The target is a bacterial cupin, or one domain of it, and the binder is a nanobody.

Target sequence: MDTTTVVPAVPSVPSVAFLADAATADLPPASPKPTSTTGQQETTRTLWQSPDGLAEVGVWECDPGHFTATRDGYDEFCQVLAGSATIRTEGGEAVELRPGSTLAMPAGWRGTWEVHETLRKVYVLRTHKAGA

Starting nanobody: EVQLVESGGGLVQPGGSLRLSCTASGMISRIRLMGWYRQAPGNQRELAATIYRGGSTIYADSVKGRFTISRDKNTVYLQMNSLKPEDTAVYYCHLDAFSGSPDTVHYWGQGTQVTVSS

Structure prediction before any mutation:
Amino acid sequence: MDTTTVVPAVPSVPSVAFLADAATADLPPASPKPTSTTGQQETTRTLWQSPDGLAEVGVWECDPGHFTATRDGYDEFCQVLAGSATIRTEGGEAVELRPGSTLAMPAGWRGTWEVHETLRKVYVLRTHKAGA
Amino acid sequence: EVQLVESGGGLVQPGGSLRLSCTASGMISRIRLMGWYRQAPGNQRELAATIYRGGSTIYADSVKGRFTISRDKNTVYLQMNSLKPEDTAVYYCHLDAFSGSPDTVHYWGQGTQVTVSS
């Protein structure tokens, strides 16, 4: 009979997570955005989550209006696909967003968003383990 | 809408053990982490332990080696061993979820008292 030697598992080759056109992809039904001060609706479609749960890629969309935001313990990298907005760092300057705009909001960032036209972006989140 | 229900607190002698549990109820999508904070009389609320959705954990230095955090779906546990009088505090369950991609939403429990005294 064959040997009883334990063969180390060969790592499977992971599949590509794929979305052909994030700008036009269907997103889940929108729901109220908890941090909105103006009653905005938002929706997110997650494309991929890393196995350790520390990274995520997806597409997000939000109605015009105002909300506050933080990045407690994670970075966000994103590119705007459609719409327009102004973001303002707490105690800092405003930045105007339009299609093609690319952002990095590092962990600890706080600020406000004013969405002028329905805003859609592709994003990557990277969670830092606390205690650094 | 979202509620965190804690249990497991109580009075215990030094060197004893307690296990806290906290279950999140309601519609919660995209949980990022769950954890436990504690607040002793006269002090600010401080982190005790956190577990991320992928299983990674962080502990305050004061509890490392004595406390173990674990999670099963919407329930988080804190196993507290070798308890000391300085562990006496109200322990608050904490849950952090993504609200879309630009921000997080924090939920807090009402707290459960842990008292370590002889």

The site lies across several strands of the target and their adjoining loops. It combines aromatic and aliphatic side chains (L54, W60, Y74, L125) with charged ones (K33, E56, D72, K129). Residues are numbered sequentially along each chain, not by an antibody scheme.

In the starting nanobody, R30 of CDR1 forms a salt bridge with target E56, and R32 lies against target Y74. CDR2 residues Y52, S56 and I58 gather around target K129. In CDR3, F98 rests on target Y74 and L125, S101 and P102 cover target W60, and D103 pairs with target K33. Every structure and every effect on binding described here is a computed prediction, not a measurement.

The first design carries D103F, and the modelled interface deteriorates relative to the start. Phenylalanine cannot replace the aspartate's salt bridge to target K33, and the nanobody can no longer be placed reliably. Loss of the charge pair is a likely cause. The starting sequence remains the current lead.

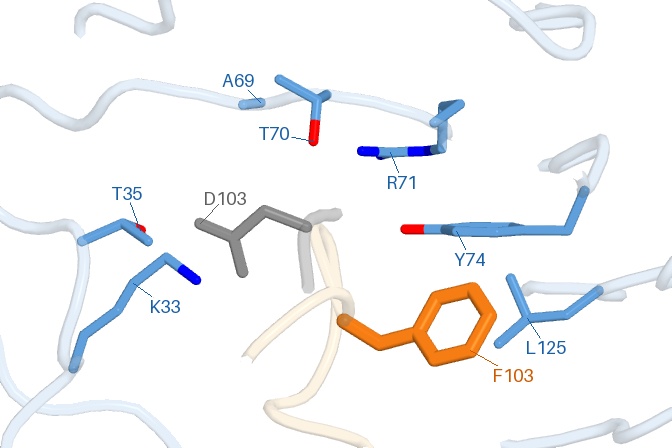
D103F, with the old side chain in gray, the new one in orange, and target residues including K33, R71 and Y74 in blue. Only one of the repeated predictions is pictured each time, with dashes for its possible hydrogen bonds; some don't hold up in repeat predictions, and the text doesn't count them.

With G54H/D103N, the modelled interface also deteriorates. Binder G54 makes a main-chain hydrogen bond with target D52, in a geometry that a larger residue might disturb, while asparagine keeps the shape of D103 but removes its charge. No dependable binding mode emerges, and either edit could be responsible.

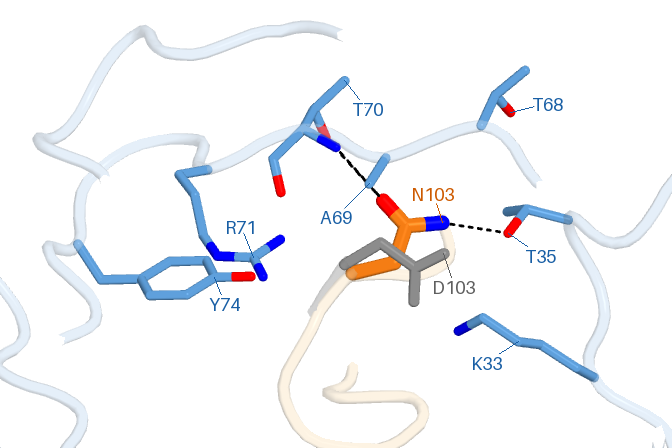
D103N beside target K33, T35 and R71.

R30K/P102Y causes the modelled interface to deteriorate. Lysine retains the charge that pairs with target E56 but lacks arginine's reach and forked hydrogen-bonding tip. Tyrosine replaces a compact, rigid proline lying against target W60. The complex is too uncertain to show which change matters.

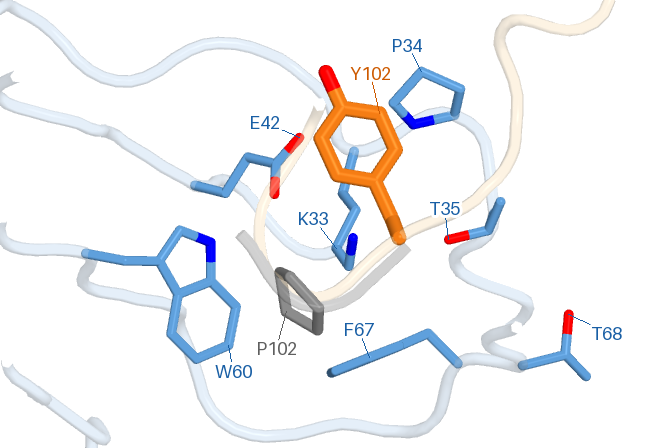
P102Y laid onto the earlier design's pose, near target K33, E42 and W60.

Next comes G100L, under which the modelled interface deteriorates. The glycine only grazes target E42, T44 and W60, yet the leucine variant has no well-defined placement. Lost contacts do not explain this, although a branched, nonpolar side chain may fit poorly here.

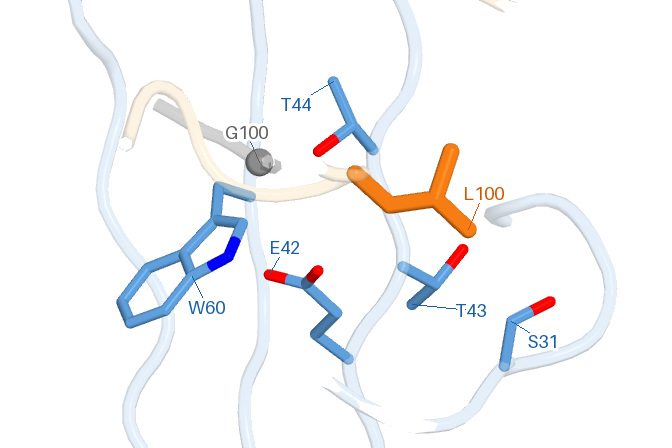
G100L near target E42, T44 and W60.

D103E leaves the modelled interface essentially unchanged. Glutamate keeps the salt bridge to target K33, and also pairs with target R71, hydrogen bonds to T35 and touches A69. Set beside the phenylalanine result, this suggests that the charge matters, while the extra reach brings no net gain. The edit is not carried forward.

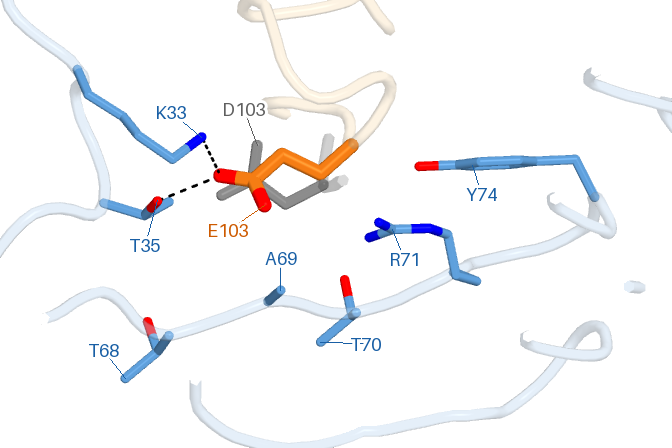
D103E among target K33, T35, A69 and R71.

When T104L is introduced, the modelled interface improves. Both side chains lie against target Y74, but leucine offers the ring more nonpolar surface, which may account for the gain. Other contacts shift as well: binder S56 gains a hydrogen bond to target K129 and the S101 backbone gains one to target K121, while binder R32 and Y52 lose theirs to the target backbone at D72 and H128. This design becomes the current lead.

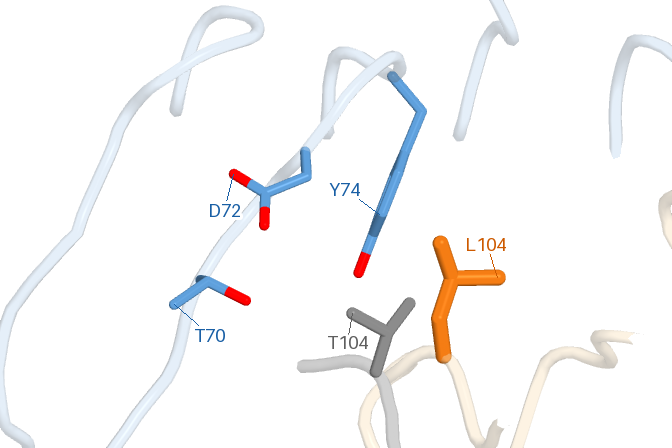
T104L with target T70, D72 and Y74.

On this new background, D103E makes the modelled interface deteriorate. In the current lead, the aspartate already bridges target K33 and R71, despite sitting near the like charge of target E42. Glutamate holds only R71, and the main-chain bond between binder G54 and target D52 disappears. An extra methylene apparently has a cost when the shorter acid already reaches both partners.

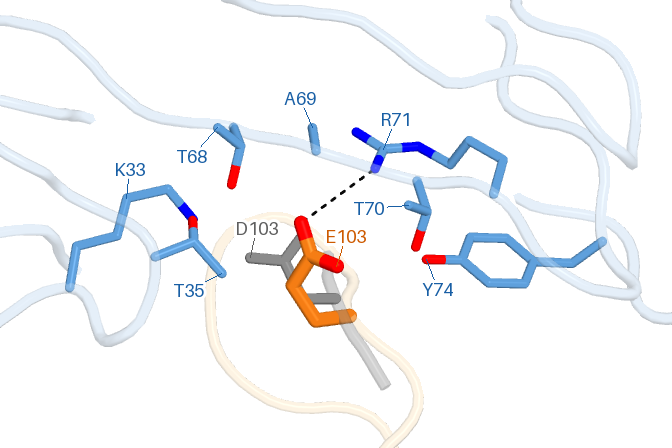
D103E alongside target K33, R71 and Y74.

The modelled interface deteriorates with S56Y. Serine's hydroxyl hydrogen bonds to target K129, whereas tyrosine merely leans on that lysine. The added aromatic surface seems not to repay the lost polar contact.

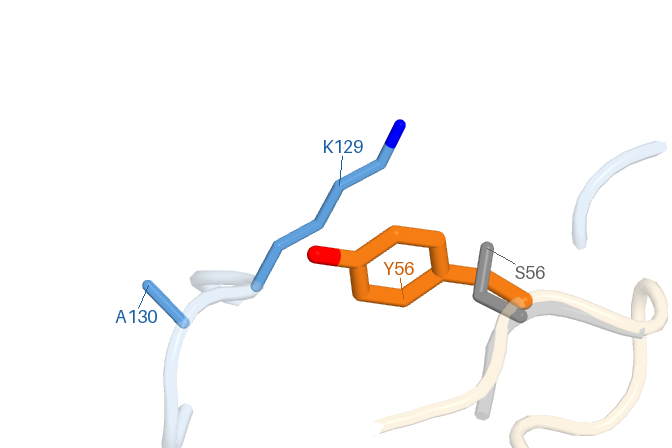
S56Y next to target K129 and A130.

Combining R30H/R53Q/G100L makes the modelled interface deteriorate sharply. In the current lead, R30 pairs with target E56 and hydrogen bonds to target Y123, R53 rests on target Q49 and G53, and the G100 backbone bonds to target T44. The variant has no trustworthy docked arrangement. Removing two arginines near an acidic residue is a plausible cause, but G100L is also unfavorable alone in the starting sequence.

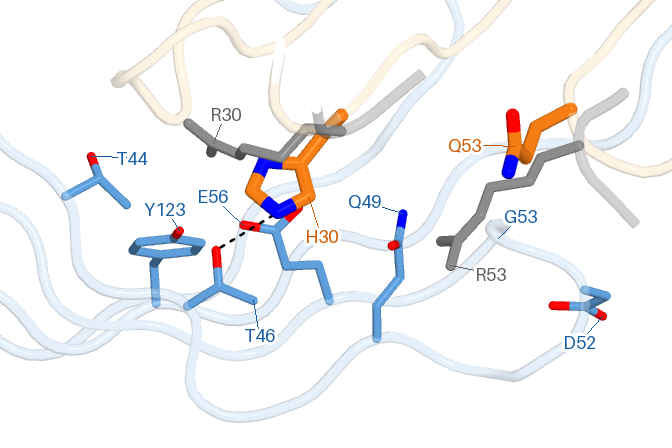
R30H and R53Q near target Q49, G53, E56 and Y123.

For S101E/L104W, the deterioration of the modelled interface is again large. Binder S101 occupies a close-fitting spot, touching target W60 and hydrogen bonding to target K33 and K121, while L104 lies on target Y74. Both replacements are larger and might crowd the loop, though no credible complex is available to confirm this.

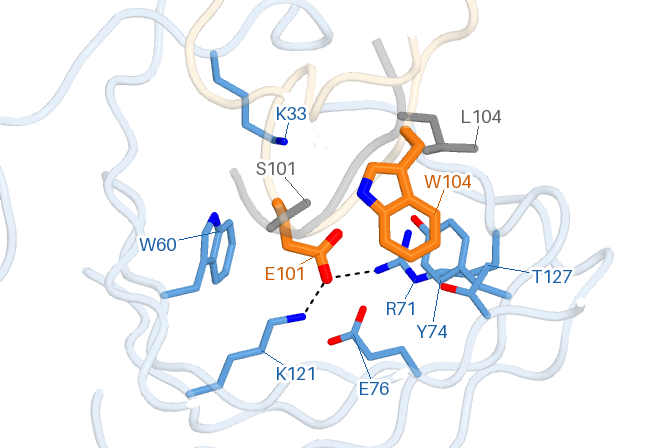
S101E and L104W with target K33, W60, Y74 and K121.

R30H is then tested alone, and the modelled interface deteriorates. The shorter, mostly neutral histidine scarcely reaches target E56, giving up both the salt bridge and the hydrogen bond to target Y123. CDR3 also trades several contacts. This supports a need for arginine's length and charge, and the milder outcome suggests that the other edits add to the damage in R30H/R53Q/G100L.

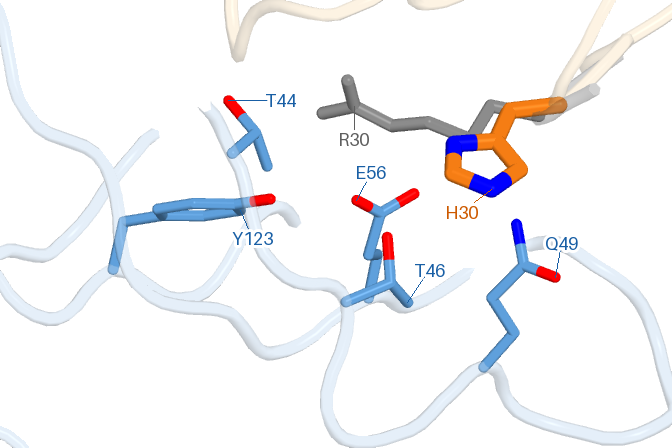
R30H facing target T46, Q49, E56 and Y123.

Under R30N/F98E/P102F, the modelled interface deteriorates severely. Asparagine removes the charge facing target E56, and glutamate puts a charge where F98 covers target Y74 and L125. Phenylalanine displaces a proline that, in the current lead, touches target Y123 and L125 and makes backbone hydrogen bonds to target R71 and Y74. Each change could be harmful, but the nanobody's position is unresolved and their effects cannot be separated.

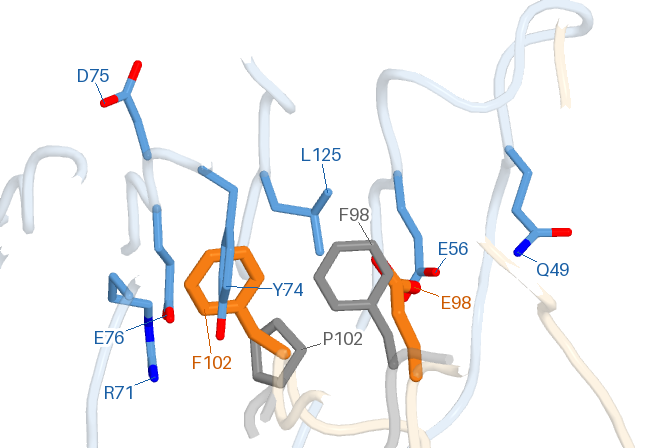
P102F and F98E laid onto the earlier design's pose, with target R71, Y74, E76 and L125.

With Y52F/S56V/G100K, the modelled interface improves. Lacking the hydroxyl, F52 loses a hydrogen bond to the backbone of target A130, but stays on target L54 and shifts from K129 to T127. V56 lies against target K129 in place of serine's hydrogen bond, and K100 preserves the backbone bond to target T44. Elsewhere, binder R32 gains bonds to the target backbone at D72 and G73, while binder S101 gains one to target E42 and releases W60 and K121.

No single edit can be credited, but evidently neither the hydrogen bond at binder position 56 nor glycine at 100 is indispensable. All three edits join T104L in the current lead.

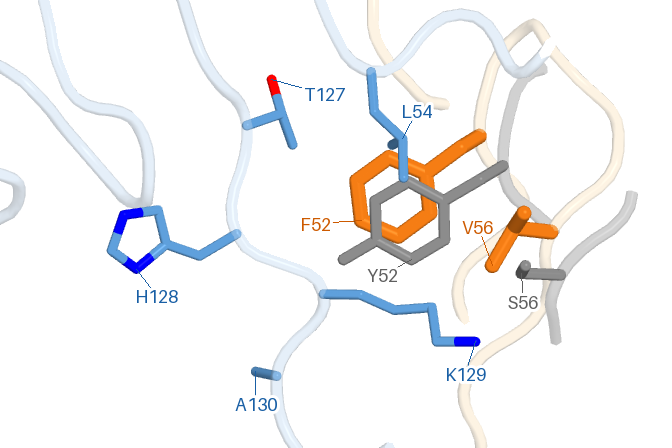
Y52F and S56V beside target L54, T127 and K129.

F52L/V56S/F98G follows, and the modelled interface deteriorates greatly. Binder L52 only brushes target L54, the restored S56 finds no lasting partner, and G98 has no side chain to cover target Y74 and L125. Binder R32 also loses contacts with target G73 and T127. Thinning the nonpolar packing in two loops at once probably explains the size of the loss.

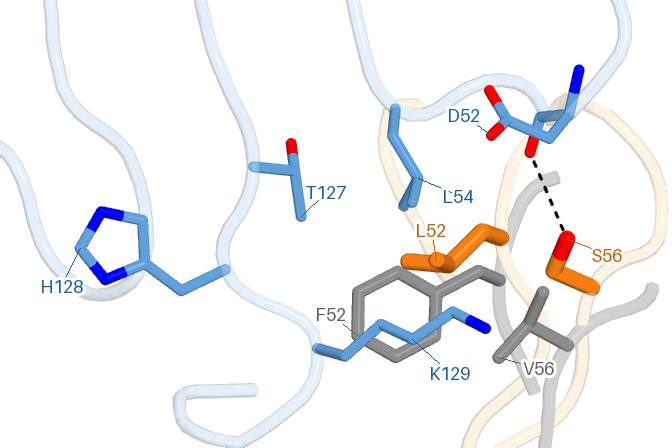
F52L and V56S near target L54, T127 and K129.

In the I58D/K100P/D103E design, the modelled interface deteriorates. Local contacts largely survive: D58 still touches target K129, P100 keeps the backbone bond to target T44, and E103 bridges target K33 and R71. The main losses lie elsewhere, in hydrogen bonds from binder R32 to target D72 and G73 and from binder S101 to target K33. The edits may therefore act by repositioning the loops, and none is kept.

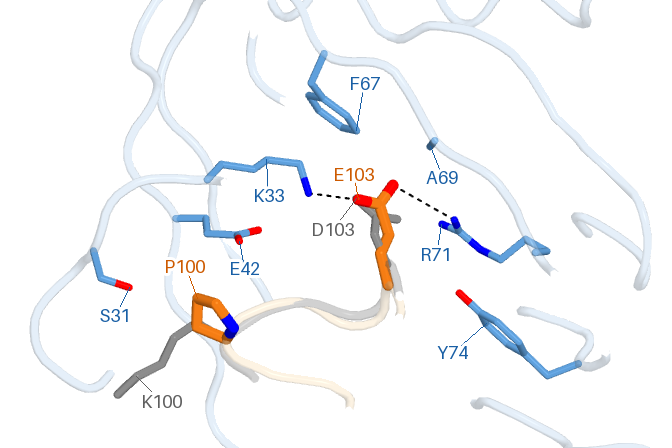
D103E and K100P with target K33, E42, A69 and R71.

Pairing D103E/L104T improves the modelled interface. Glutamate keeps both salt bridges, to target K33 and R71, adds contact with A69, and no longer sits close to the acidic target residues E42 and E76. The restored threonine retains both the packing and the backbone hydrogen bond with target Y74, and binder R53 gains a hydrogen bond to target Q49.

Reduced repulsion may help, but the preceding design shares that feature. Glutamate appears in unfavorable designs beside L104 and in neutral or favorable ones beside T104, which suggests that these neighboring binder positions are coupled. Both edits are kept.

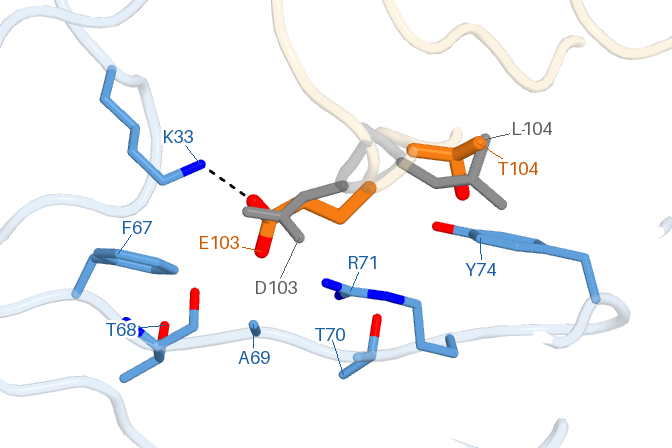
D103E and L104T among target K33, A69, R71 and Y74.

This design is the best overall. With position 104 back to threonine, it differs from the start by Y52F/S56V/G100K/D103E. Its modelled interface is greatly improved over the starting one, although the prediction carries only moderate confidence.

Final nanobody: EVQLVESGGGLVQPGGSLRLSCTASGMISRIRLMGWYRQAPGNQRELAATIFRGGVTIYADSVKGRFTISRDKNTVYLQMNSLKPEDTAVYYCHLDAFSKSPETVHYWGQGTQVTVSS

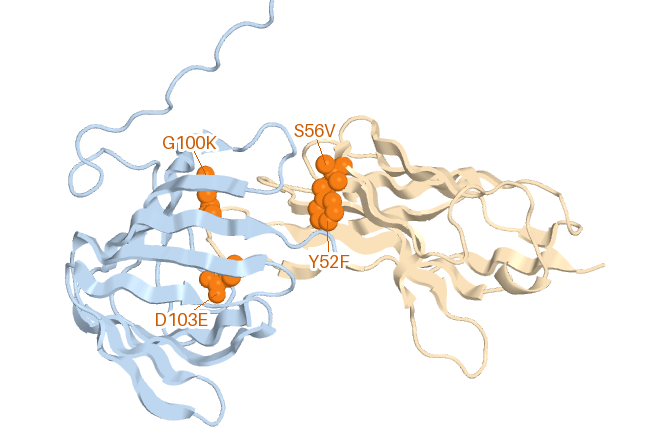
The whole final complex, with the target in pale blue, the binder in pale orange, and side chains that differ from the start as orange spheres.

Against this cupin, the predictions favor nonpolar packing flanked by matched charges. Binder position 30 is best served by arginine, reaching target E56 and Y123, with binder R53 also pairing with E56 in the final model. Position 103 calls for an acid facing target K33 and R71, its length chosen together with the residue at 104: aspartate with leucine or, in the best design, glutamate with threonine. The favored packing comes from F98 on target Y74 and L125, an aromatic ring at 52 on target L54, and a compact residue at 56 beside target K129. Lysine is accommodated at binder position 100, and every improved design keeps R32, G54, S101 and P102.

The predictions argue against histidine at 30, tyrosine at 56, leucine at 100 and an uncharged residue at 103. On the less direct evidence of combined edits, they also disfavor removing the rings at 52 and 98 or placing much bulkier side chains at 101, 102 and 104.